# Shaping a Nanobody Against DotD

The site on DotD from Paracidovorax wautersii posed a problem of mixed chemistry. Its helices and strand offered nonpolar side chains interspersed with acidic and basic ones, so a binder had to cover hydrocarbon while accommodating charges of both signs. All structures and binding effects described here were computed, and none was measured.

Target sequence: MSDEQAVPATARIDIDYVGPVENATRLLSRRLGWDFNVAGKKRSEVIVSLRHEQQDSVTILRDIGTQCGQRCDVHVEVVEGGKSSVALSYRD

Starting nanobody: QVQLVESGGGLVQPGGSLRLSCAASGIIFELGIMGWYRQAPGKQRELVARSYDEDTTDYADSVKGRFTISRDNDKSTVYLQMNSLKPEDTAVYYCNIFGFLPDSNRIRGSWGQGTQVTVSS

Residues are numbered sequentially along each chain, without an antibody numbering scheme. Each design was compared with the template, the best design up to that point.

## The helical face and its surroundings

The first design, F98→Y in CDR3, had lower predicted affinity than the starting nanobody and was set aside. Phenylalanine had rested against target Y17, N23 and L27, whereas tyrosine kept only Y17. The added hydroxyl probably suited this partly nonpolar patch poorly.

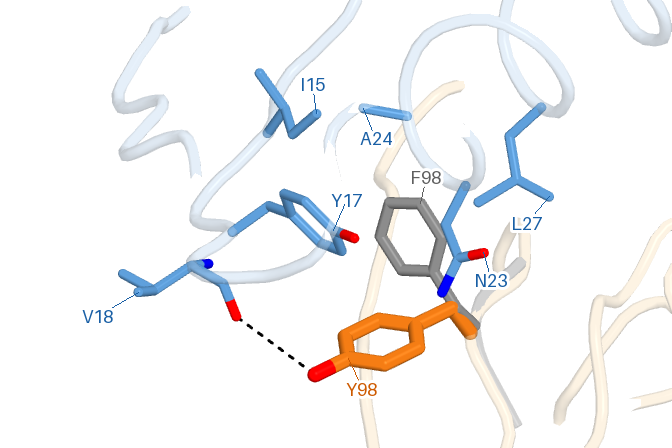
F98→Y is shown near target Y17, N23 and L27, with the old side chain gray, the new one orange and target residues blue. These views use one predicted model apiece and draw its polar contacts as dashes; the text follows the consensus of the predictions, so the two can differ.

E30→R/Y52→F/D103→G was superior by the score and became the template. In CDR1, a glutamate that had hardly reached the target gave way to an arginine that formed a salt bridge with target E4. In CDR2, F52 preserved the tyrosine's contacts with target E22, R26 and R30. In CDR3, G103 grazed target D3. Removing two acids near the target's acidic N-terminus plausibly helped, although this design could not apportion the credit.

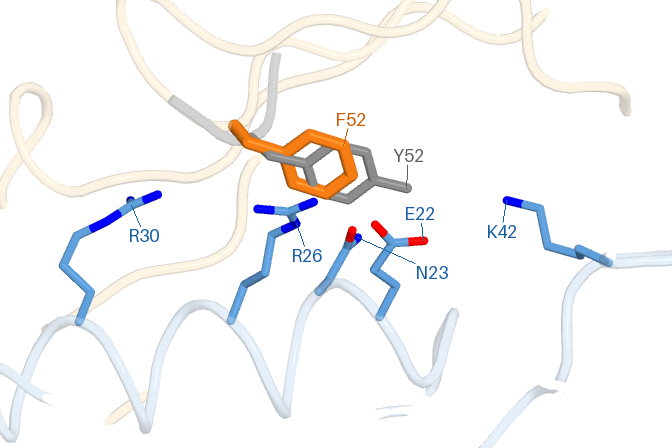
Y52→F is shown near target E22, R26 and R30.

Predicted affinity was essentially unchanged by F98→L/G99→Y/R106→L, all in CDR3, and the template stayed. L98 kept the phenylalanine's three partners, while Y99, like glycine, only brushed target L27. L106 still touched target D14 but could not pair with its charge. Binder Y37 gained contacts as binder R30 lost its bridge to E4, so gains and losses may have cancelled.

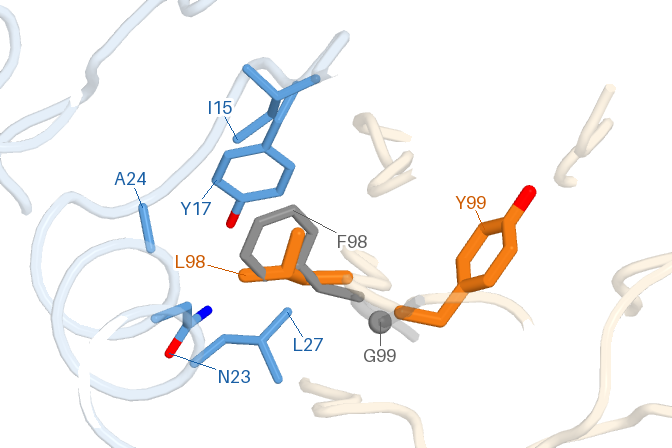
F98→L/G99→Y is shown near target Y17, N23 and L27.

The CDR1 mutation I33→L was computed to be unfavorable and was dropped. Leucine retained target N23 and L27 and added R26, but two salt bridges disappeared: binder R50 with target E45, and binder D53 with target R30. Moving the side chain's branch point seems to have disturbed the fit of neighboring CDR2.

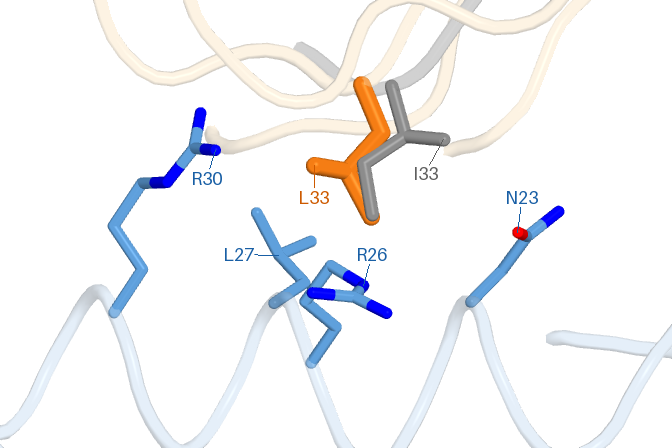
I33→L is shown near target N23, R26 and L27.

F52→N/F98→W/I107→R was far inferior by the score and was discarded. No reliable binding arrangement emerged, so new contacts could not be assessed. The design removed an aromatic ring from CDR2, enlarged another in CDR3, and placed a charge where isoleucine had met target I13, I15 and L27. Any of these could have been responsible.

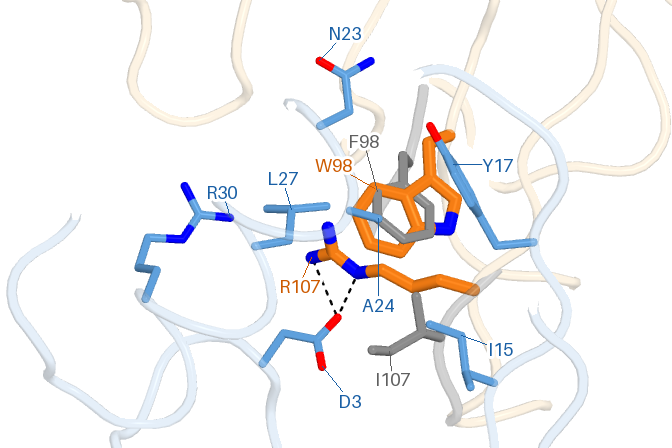
I107→R/F98→W is shown with target I15, Y17, N23 and L27.

## The strand edge and the charged rim

With N105→K in CDR3, predicted affinity was much lower, and asparagine was retained. Lysine preserved the contact with target I13 and the backbone hydrogen bond to D14, but lost the hydrogen bond to target R31. A neutral amide can accept a bond from arginine, whereas lysine cannot and brings a like charge, which probably explains the penalty.

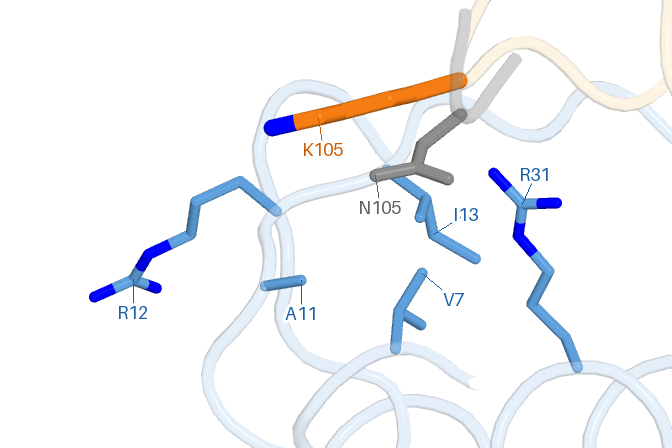
N105→K is shown near target R12, I13 and R31.

At the next position, R106→Y proved inferior by the score and was not kept. Tyrosine still lay against target D14, but the salt bridge was gone. Charge pairing therefore appeared useful here, although the earlier design containing L106 had absorbed its loss amid other changes.

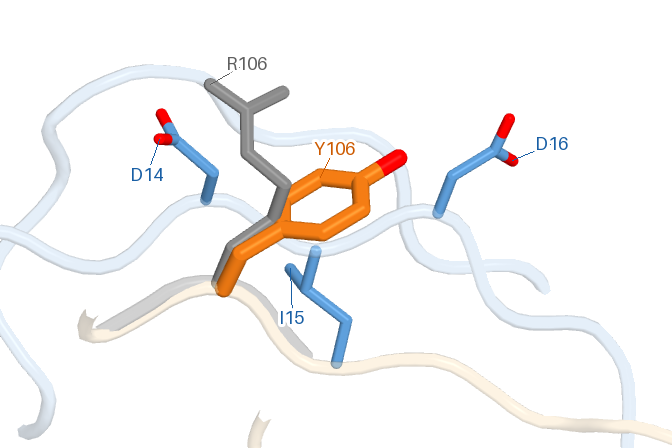
R106→Y is shown beside target D14, I15 and D16.

F52→E was computed to be strongly unfavorable, leaving the template in place. The complex could no longer be modelled with confidence. Phenylalanine had covered target E22 and R26, so glutamate presumably sacrificed a broad packing surface while bringing negative charge close to E22.

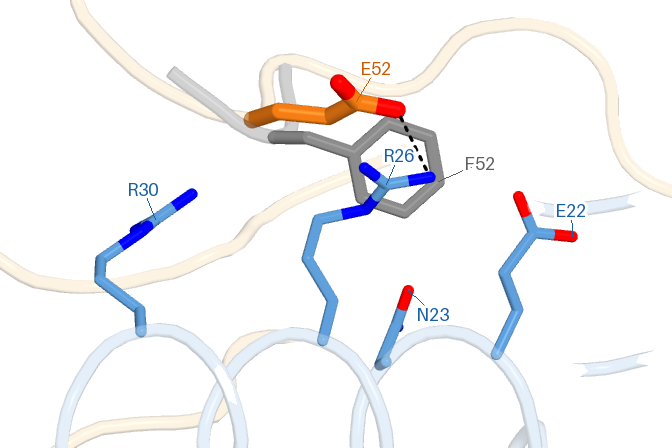
F52→E is shown with target E22, N23, R26 and R30.

Lower predicted affinity followed R30→N in the binder's CDR1, so arginine remained. Asparagine made only a glancing contact with target S2, giving up both the packing and the salt bridge at E4. It apparently lacked the necessary reach and charge.

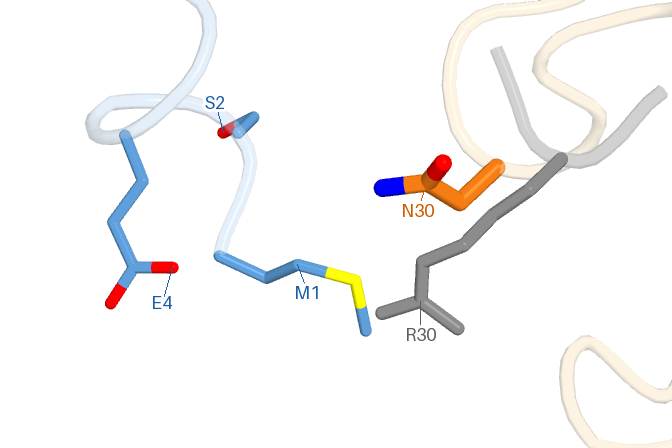
Binder R30→N is shown near target M1, S2 and E4.

The design R30→K/G99→P/G109→L scored as far inferior and was also rejected. Despite its positive charge, K30 found no lasting partner. P99 scarcely met target L27, while CDR3 residue L109 gained a backbone hydrogen bond with target D16 and a contact with Y17. Replacing two glycines may have strained the loop, but that effect could not be separated from losing the arginine.

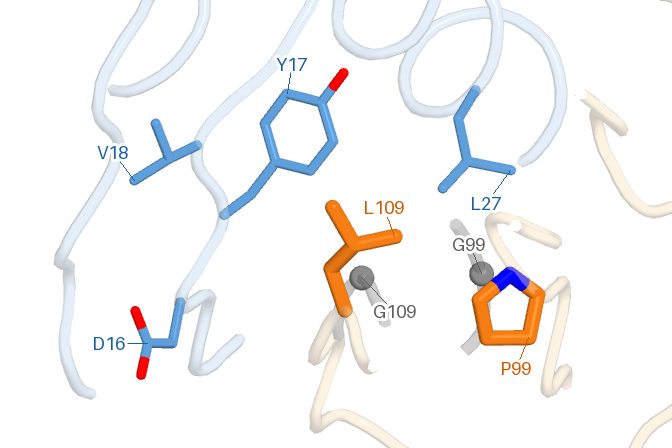
G109→L/G99→P is shown near target D16, Y17 and L27.

## The CDR2 loop

F52→Y, which restored the original residue, gave higher predicted affinity and was adopted. Both rings lay against target E22 and R26, and both residues made a backbone hydrogen bond to target R30. The hydroxyl may suit these polar surroundings, although no new contact explained the gain. The earlier triple mutant thus probably owed its advantage to E30→R, D103→G or both, and these two stayed in the template.

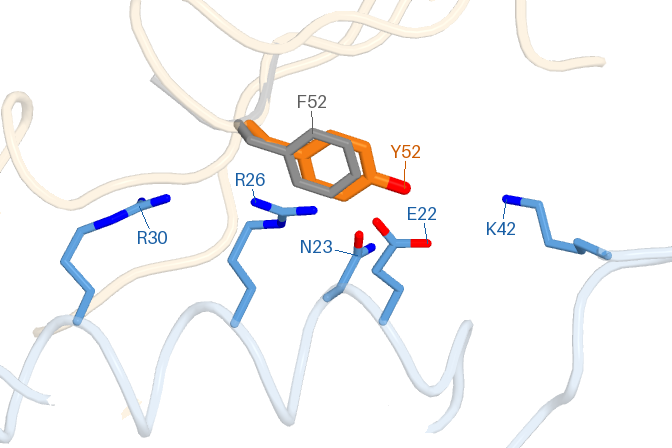
F52→Y is shown near target E22, R26 and R30.

The conservative mutation D53→E was unfavorable in the computation and was not carried forward. The longer acid switched its salt bridge from target R30 to target R26. Binder L31 also lost its hold on target R30, which now lay near binder R71, a like charge. One extra methylene appeared sufficient to rearrange this network.

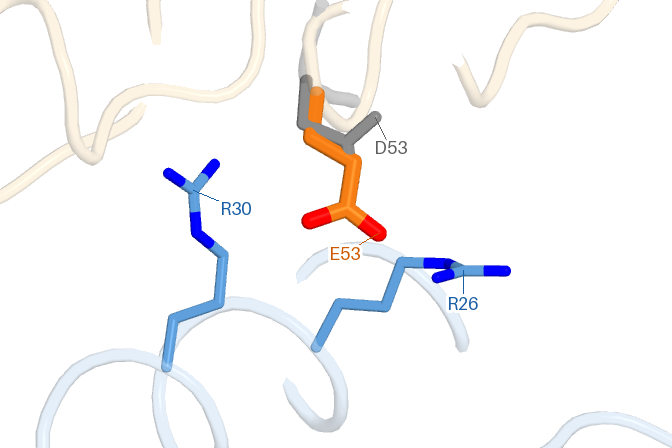
D53→E is shown near target R26 and R30.

For D55→G, predicted affinity was far lower, and the aspartate stayed. Neither residue made a persistent contact with the target, and the small changes elsewhere did not explain so large an effect. The aspartate may have supported the shape of CDR2, which glycine would make more flexible.

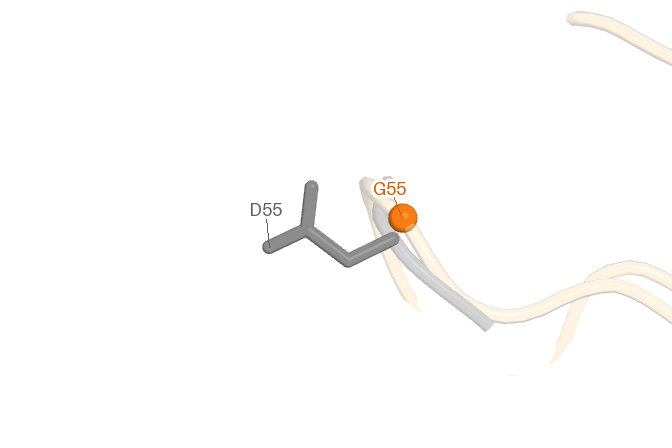
D55→G is shown with no target residue close enough to be drawn.

## The nonpolar contacts of CDR3

F100→S was inferior by the score and was abandoned. The ring had spanned target I13, L27 and R31, whereas serine offered only a hydrogen bond to R31. The bridge from binder R30 to target E4 was also lost. A small polar group apparently could not replace the buried nonpolar surface.

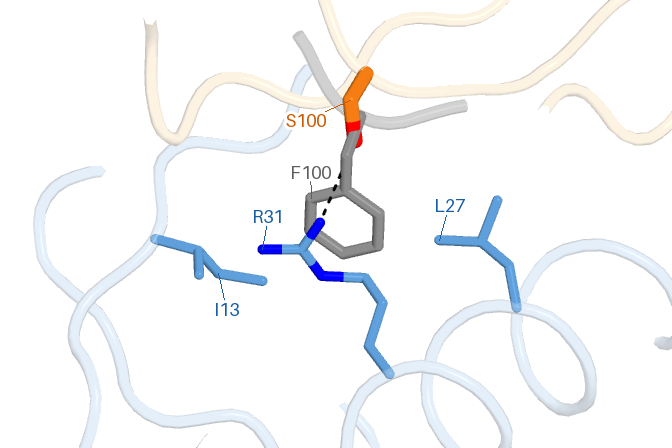
F100→S is shown near target I13, L27 and R31.

I107→V was computed to be favorable and entered the template. Valine kept the backbone hydrogen bond with target D14 and the packing against I15 and L27, but no longer reached I13. Target R30 meanwhile traded its contacts with binder L31 and D53 for a backbone hydrogen bond with binder R30. The smaller side chain may have let the loop settle more comfortably, though the contacts gave no clear reason.

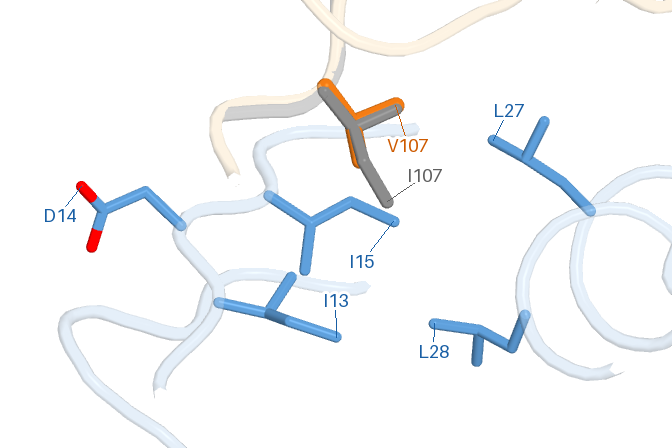
I107→V is shown near target I13, D14, I15 and L27.

Predicted affinity with F98→M was much lower, so phenylalanine was kept. Methionine touched target Y17, N23 and L27 and even added A24, but the nanobody shifted on the target, and binder D58 lost its salt bridge with target K42. The flexible chain probably located the binder less precisely than the ring had.

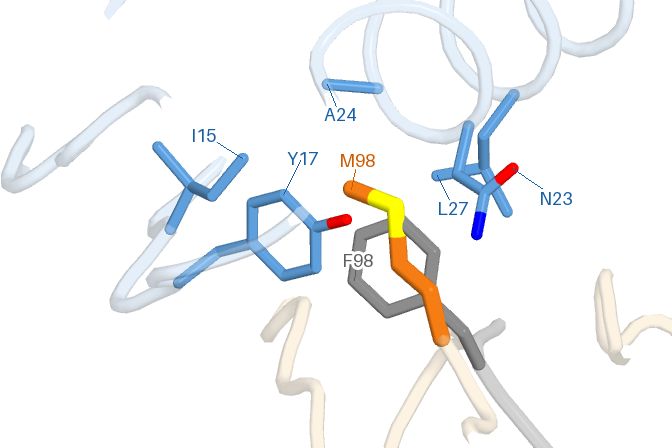
F98→M is shown near target Y17, N23, A24 and L27.

## What this target wants

The best design overall differed from the start by E30→R/D103→G/I107→V. It was far superior to the start by the score, and its interface was modelled with confidence.

Final nanobody: QVQLVESGGGLVQPGGSLRLSCAASGIIFRLGIMGWYRQAPGKQRELVARSYDEDTTDYADSVKGRFTISRDNDKSTVYLQMNSLKPEDTAVYYCNIFGFLPGSNRVRGSWGQGTQVTVSS

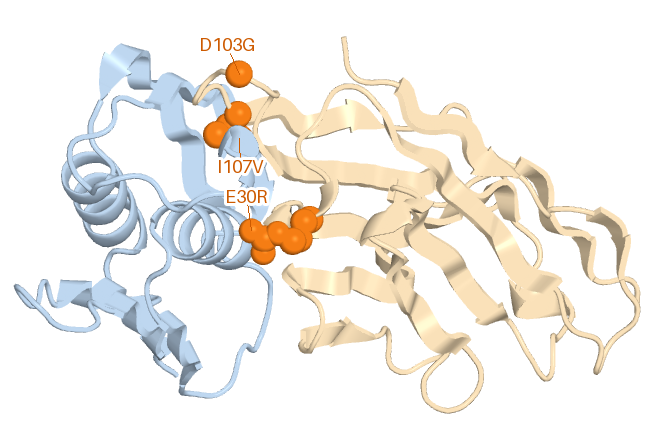
The final complex is shown with the target pale blue, the binder pale orange and the side chains that differ from the start as orange spheres.

The predictions favored a closely fitted nonpolar center around target L27, made of binder I33, F98, F100 and V107. Positions 33 and 107 did best with β-branched side chains. Positions 98 and 100 did best with phenylalanine, although leucine at 98 was tolerated in one combination. In CDR2, position 52 favored an aromatic ring, preferably tyrosine, across target E22 and R26.

Around this center, the models favored specific polar partners: binder R30 for target E4, N105 for target R31, and R106 for target D14, whose backbone also bonded to binder N105 and V107. Binder R50 and D58 paired with target E45 and K42, and binder E54 with target R30, but these three binder residues were never varied. Aspartate was preferred at binder positions 53 and 55, while G103 was tested only in combination.

The predictions argued against tyrosine or methionine at binder position 98, serine at 100, an acid at 52 and lysine at 105. They also cautioned against assuming that a conservative swap, or a change away from the contact surface, would be harmless.